Biochemist: The target is an NTF2-related export protein from the fungal family Chaetomiaceae, possibly just one domain of it. The site spans helices near its N terminus, a loop and nearby strands.

Target: MDNPQVQGVVSQFLEHYYTTLDTDRSRLGPLYRENSTLTFSGGKEPGTPQTGTTEIVKKLVELPFQKLEHNLKELRIDVQLSPNNGILILVTGDLKVDGGDYPLPFSQIFQLFQDPAGQWFLFNDIFRLLI

Starting antibody Fv: VH: EVQLLESGGGLVQPGGSLRLSCAASGFTFSKHALGWVRQAPGKGLEWVSSITEGRGITYYADSVKGRFTISRDNSKNTLYLQMNSLRAEDTAVYYCAKLQLFGDEDADGYWGQGTLVTVSS VL: DIQMTQSPSSLSASVGDRVTITCRASQYVFFPVNWYQQKPGKAPKLLIYSTSTLASGVPSRFSGSGSGTDFTLTISSLQPEDFATYYCQQEDFSGYTFGQGTKVEIK

The predicted pose of the binder on its target:
Amino acid sequence: MDNPQVQGVVSQFLEHYYTTLDTDRSRLGPLYRENSTLTFSGGKEPGTPQTGTTEIVKKLVELPFQKLEHNLKELRIDVQLSPNNGILILVTGDLKVDGGDYPLPFSQIFQLFQDPAGQWFLFNDIFRLLI
Amino acid sequence: EVQLLESGGGLVQPGGSLRLSCAASGFTFSKHALGWVRQAPGKGLEWVSSITEGRGITYYADSVKGRFTISRDNSKNTLYLQMNSLRAEDTAVYYCAKLQLFGDEDADGYWGQGTLVTVSS
Amino acid sequence: DIQMTQSPSSLSASVGDRVTITCRASQYVFFPVNWYQQKPGKAPKLLIYSTSTLASGVPSRFSGSGSGTDFTLTISSLQPEDFATYYCQQEDFSGYTFGQGTKVEIK
């Protein structure tokens, strides 16, 4: 699978991910598996990795934000193919928190793989606010 | 039991407007994505519009974008479709649907009986 | 936009036949596929979701498979109640698009 063929997969994934994150992030669980890892860093210190669907969703739901708003039109997206027919995605952009006036810059790395049934899932998820 | 009851269809002239309603029961309305799917006489199913739970983000098929508006009133468990600038090709049975989406563990995909919209001079 | 193209558009078959219907996406897709059955004058009924999971009450003679761009619905032994039109549909609320349908008729 080459870069032109994966653009549709990446586009659909990112719209789904950020739409779900911004509307009901408790529904992100189906994207993850028991061997998935999320690291969420909201400051200068590195975040603590969370492993498995339950711990990942718990981390996302317990974030100290009531409302997130990602600017989907202004995302900058870089894509590389990775071993085992995986897709590595770098996202940079801005988000608003709790109706705030300032957009906050962020970066996020996603690693997608297909499971044995051919369904895409999020293997690695690294999020960092750039503050 | 999931129930979806469409209303508001009828005969309208080209350029006219109609507002479809869908009364929902049997599930937690505000927690589910909903949509409109239409079927022209003798033709296949055509997705028209969707609206998410929570923030109510809306999506439209290209054929209706700018003319149709989907909305929901979670306090009344009702989905709406405002159809403006109607054309002959909008003639169809319009179904309200509780969408079957990625990540749903239960078998959703429930549909109403449909309401007929006829656009004719 | 991703278009879903079903093949064939119609087919004639006898009770007991094995029937295969295919659905091809215009590009590689992230989302799995649903299958619906529709009889004349009725609303569509969900048969399969997540590409291969049978909906409640759907007989085991129905099966679904596929990934990437190619998805199939198979009826292993066609029954009189299976004569209907079948639609594939992608599990994406931002593009909840349907294939054009496949009509299965009595031979």

Structural biologist: All structures and binding outcomes here are computed predictions, not measurements. Numbering is sequential along each chain. HC and LC mark the antibody's heavy and light chains; unlabelled residues are the target's.

Biochemist: What happens with HC T52P and HC Y59F, in CDR-H2?

Structural biologist: HC T52 has no lasting contact, and HC Y59 grazes T19. The variant ranks far below the starting design, with no reliable pose. Proline may distort the loop, but the lost hydroxyl could also matter.

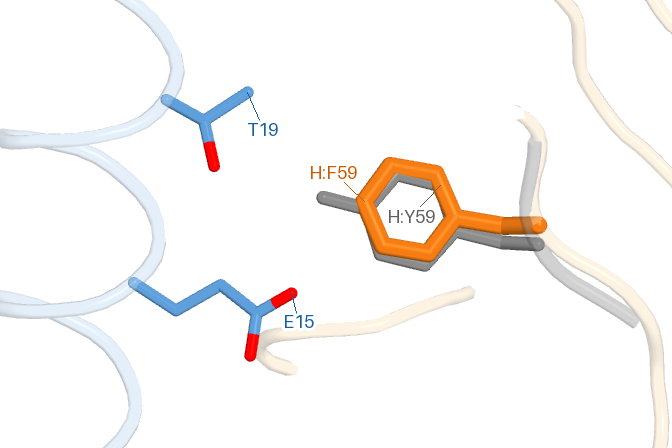
HC Y59F near E15 and T19, overlaid on the earlier pose, with the old side chain gray, the new orange and target residues blue. The close-ups each come from a single predicted structure, whose polar contacts are dashed; the text counts only contacts that most of the models share.

Biochemist: And LC S50Y with LC F93Q?

Structural biologist: LC S50 makes a backbone hydrogen bond with Q119, while LC F93 holds no steady contact. Predicted binding is greatly reduced, and the placement is uncertain. Tyrosine might crowd Q119, though either mutation could be responsible.

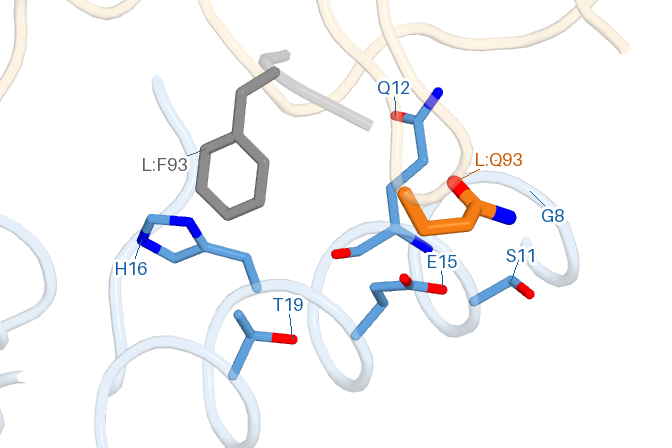
LC F93Q near Q12, E15 and H16, overlaid on the earlier pose.

Biochemist: What about LC Y28H and LC F30W, in CDR-L1?

Structural biologist: LC Y28 rests on M1 and Q5. LC F30 nestles among V9, Q12, F13, L31 and W120, with a backbone hydrogen bond to Q12. The pair is predicted to be very harmful, leaving no dependable pose. Tryptophan may overfill that largely hydrophobic pocket.

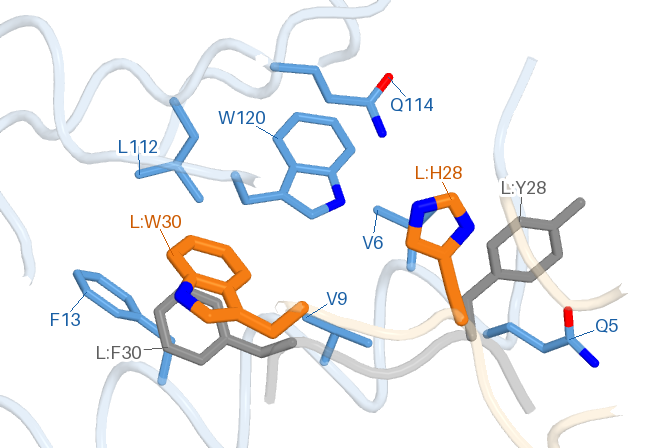
LC F30W and LC Y28H with Q5, V9, F13 and W120.

Biochemist: How do HC G54K and LC V29L fare?

Structural biologist: HC G54 has no regular partner, and LC V29 brushes V9, Q12 and W120. This variant ranks higher and becomes the current lead. Leucine keeps those light contacts, and lysine just reaches D24. Opposite charges may help there, but the mutations share the credit.

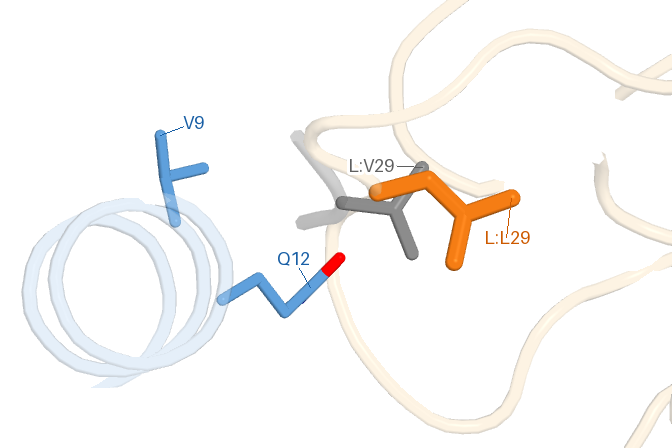
LC V29L beside V9 and Q12.

Biochemist: What does LC F93P do to that lead?

Structural biologist: The CDR-L3 phenylalanine now skims H16 and T20. With proline, the antibody is much less likely to bind, by the model. The pose shifts: proline meets R27 and LC Y28 reaches W120, while HC F102 loses L31. Proline may reshape the loop.

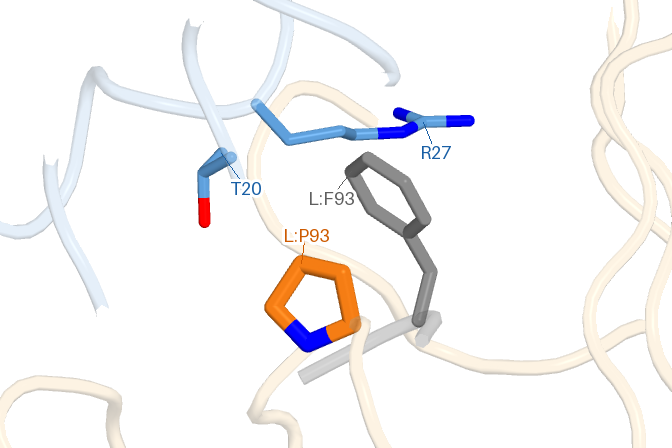
LC F93P with T20 and R27, the old binder overlaid on the new pose.

Biochemist: Suppose HC D104Q accompanies LC F30W?

Structural biologist: HC D104, in CDR-H3, forms a salt bridge with R27, and LC F30 fills its pocket. The variant ranks far lower and cannot be placed with confidence. Lost charge, added bulk or both could explain it.

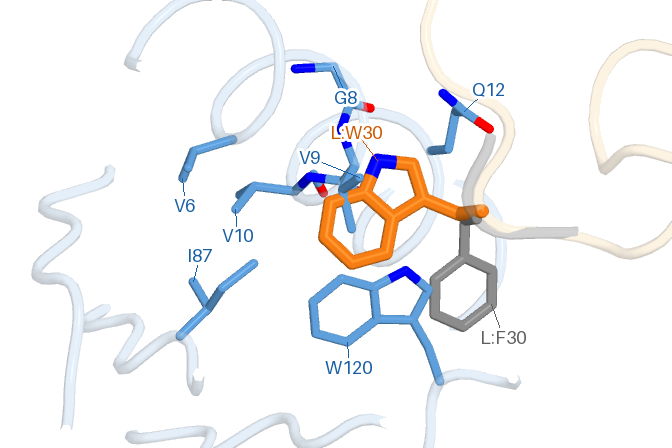
LC F30W near V9, Q12 and W120, overlaid on the earlier pose.

Biochemist: And HC L101P with LC F31G?

Structural biologist: HC L101 grazes R27, and LC F31 lies against H16. Predicted binding is sharply reduced, without a trustworthy pose. Glycine removes an aromatic surface and proline constrains CDR-H3, so both are plausible causes.

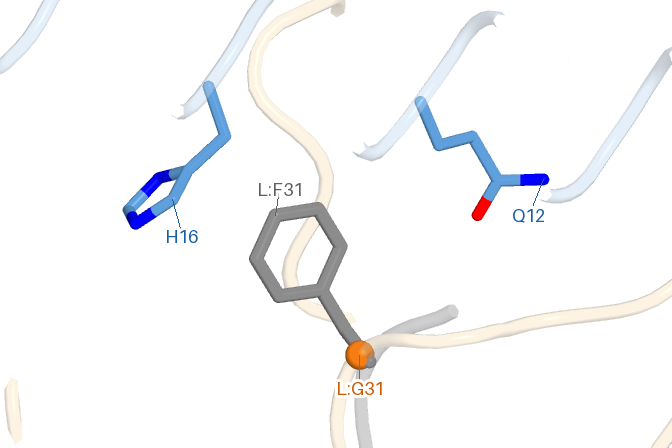
LC F31G near Q12 and H16, overlaid on the earlier pose.

Biochemist: What about LC F30L alone?

Structural biologist: That replaces the ring sitting among V9, F13, L31 and W120. It is predicted to be very harmful, and no clear pose emerges. Hydrophobicity alone seems insufficient; the pocket probably suits phenylalanine's size and flat shape.

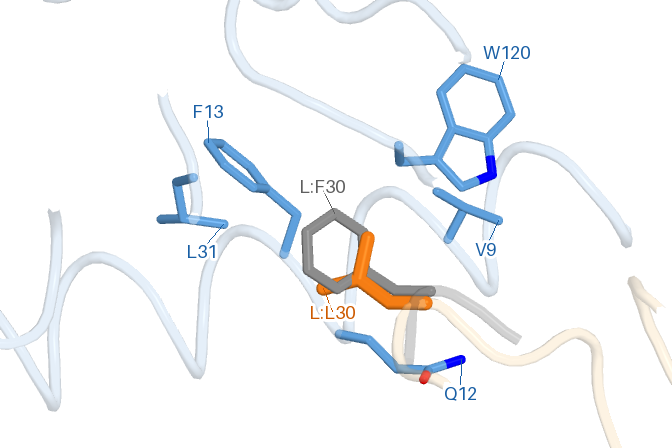
LC F30L with V9, Q12, F13, L31 and W120.

Biochemist: And its neighbor, with LC L29H?

Structural biologist: The leucine only brushes V9, Q12 and W120. Histidine ranks far lower, with an unreliable pose. Such light contacts hardly explain that; perhaps valine or leucine supports the shape of CDR-L1 better than a polar ring.

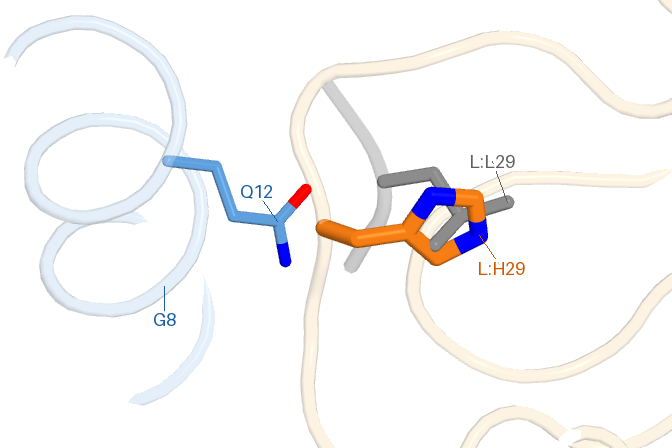
LC L29H near G8 and Q12.

Biochemist: What comes of LC Y28T plus LC F93T?

Structural biologist: In the current lead, LC Y28 covers Q5 and V9 and has a backbone hydrogen bond with Q12, while LC F93 skims H16 and T20. By the model, the variant is far less likely to bind, and its position is unresolved. Threonines may cover too little helix.

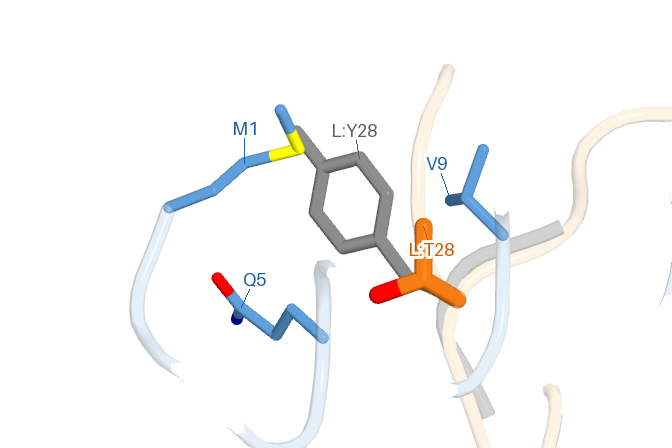
LC Y28T near M1, Q5 and V9, overlaid on the earlier pose.

Biochemist: How about HC G103S?

Structural biologist: This CDR-H3 glycine lightly touches P30. Serine ranks lower. It grazes both R27 and P30, which doesn't explain the drop; the loop may need glycine's backbone freedom.

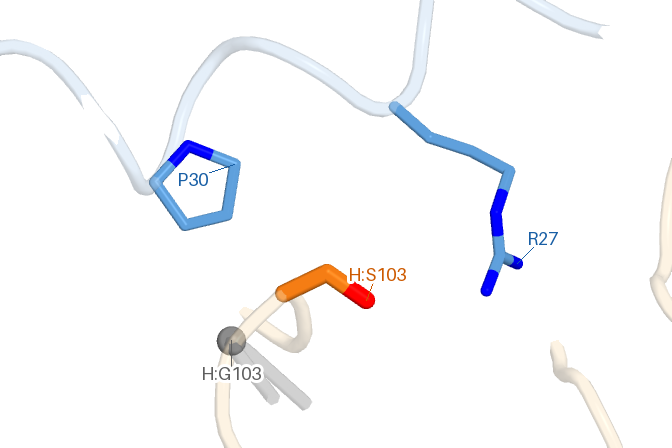
HC G103S beside R27 and P30.

Biochemist: What follows from HC E53A with LC D92R?

Structural biologist: HC E53 packs against R27 and forms a salt bridge with it, but also sits near the like-charged D24. LC D92 has no steady partner. Predicted binding is improved, so both mutations join the current lead. Alanine gives up the contacts, arginine forms a salt bridge with E15, and LC F31 gains Q12. Less repulsion and the new charge pair may both contribute.

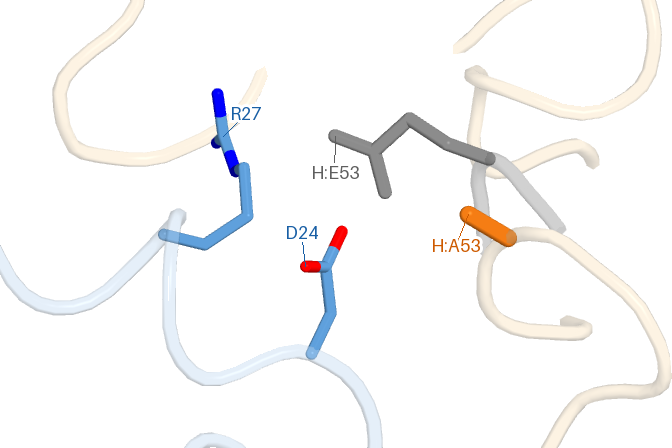
HC E53A near D24 and R27.

Biochemist: And HC F102H with LC S94G?

Structural biologist: HC F102 packs against H16, P30 and L31, with a backbone hydrogen bond to R27; LC S94 grazes E15. The variant ranks much lower. Histidine merely brushes P30 and L31, glycine holds no contact, and LC F31 loses Q12. The patch probably prefers a less polar ring, though glycine could also loosen CDR-L3.

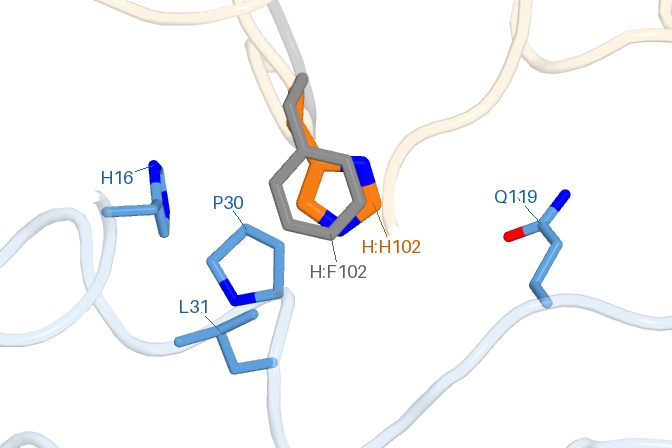
HC F102H with H16, P30, L31 and Q119.

Biochemist: What does HC G103Y do?

Structural biologist: Again the starting point is a glycine just touching P30. Tyrosine is predicted to be very harmful, even though it packs against P30 and hydrogen bonds to the W120 backbone. As with serine, a side chain here may strain the loop.

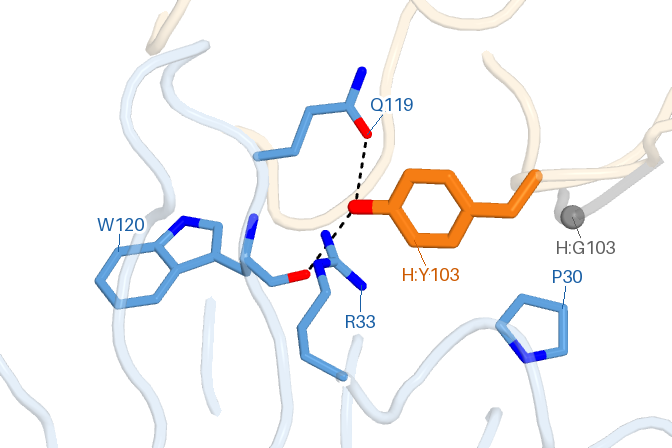
HC G103Y with P30, R33, Q119 and W120.

Biochemist: What about HC F102L with LC Y28R?

Structural biologist: HC F102 spans H16, P30 and L31, while LC Y28 covers M1, Q5 and V9. Predicted binding is reduced. Arginine keeps that coverage and adds hydrogen bonds with Q5 and Q114, but leucine, while retaining H16, loses its packing on P30 and L31. That loss is a plausible cause, though it isn't isolated.

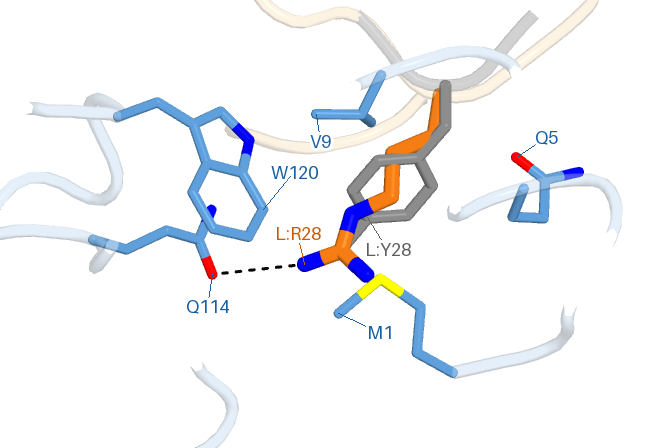
LC Y28R with M1, Q5, V9 and Q114.

Biochemist: And HC Q100D?

Structural biologist: This CDR-H3 glutamine has no lasting target contact. Aspartate is predicted to be helpful and enters the current lead. It forms a salt bridge with R27, and HC K31 gains a backbone hydrogen bond with that arginine. LC F30 also reaches L112, and LC S50 adds a hydrogen bond to Q119. The charge pair probably steadies the whole interface.

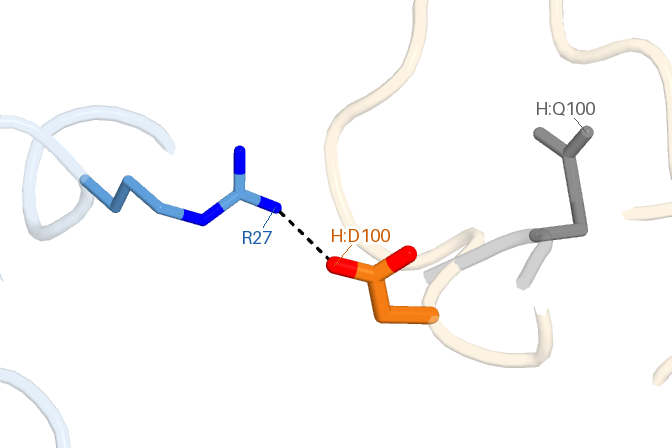
HC Q100D beside R27.

Biochemist: Which design is best overall?

Structural biologist: The one carrying HC E53A, HC G54K, HC Q100D, LC V29L and LC D92R. It ranks far higher than the start, with a confidently predicted interface.

Final design: VH: EVQLLESGGGLVQPGGSLRLSCAASGFTFSKHALGWVRQAPGKGLEWVSSITAKRGITYYADSVKGRFTISRDNSKNTLYLQMNSLRAEDTAVYYCAKLDLFGDEDADGYWGQGTLVTVSS VL: DIQMTQSPSSLSASVGDRVTITCRASQYLFFPVNWYQQKPGKAPKLLIYSTSTLASGVPSRFSGSGSGTDFTLTISSLQPEDFATYYCQQERFSGYTFGQGTKVEIK

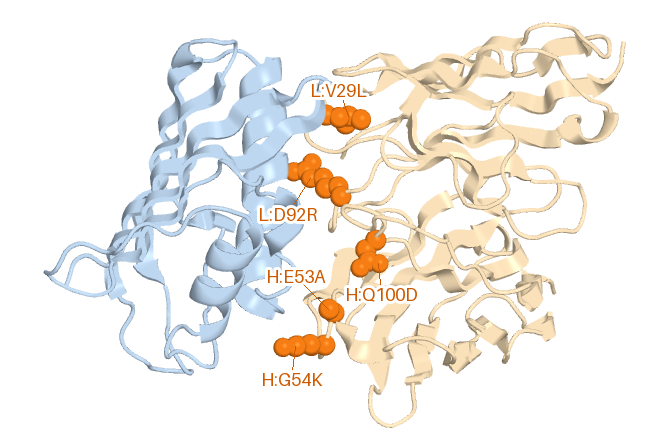
The final complex, target pale blue and binder pale orange, with side chains that differ from the start as orange spheres.

Biochemist: So what does this target want from a binder?

Structural biologist: The predictions favor an aromatic core with matched charges around it. LC F30 fills the pocket of V9, F13, L31, L112 and W120, and HC F102 covers H16, P30 and L31. LC Y28, LC F31 and LC F93 lie along the helix from Q5 to T19, where Q12 supplies hydrogen bonds.

The favored salt bridges join HC D100 to R27, HC K54 to D24 and LC R92 to E15, though only the aspartate's benefit is isolated. The predictions also favor keeping glycine at HC 103 and an aliphatic residue at LC 29. They argue against proline at LC 93, leucine at LC 30 and, less certainly because those mutations come in pairs, tryptophan at LC 30, other loop prolines or replacing the remaining interface aromatics.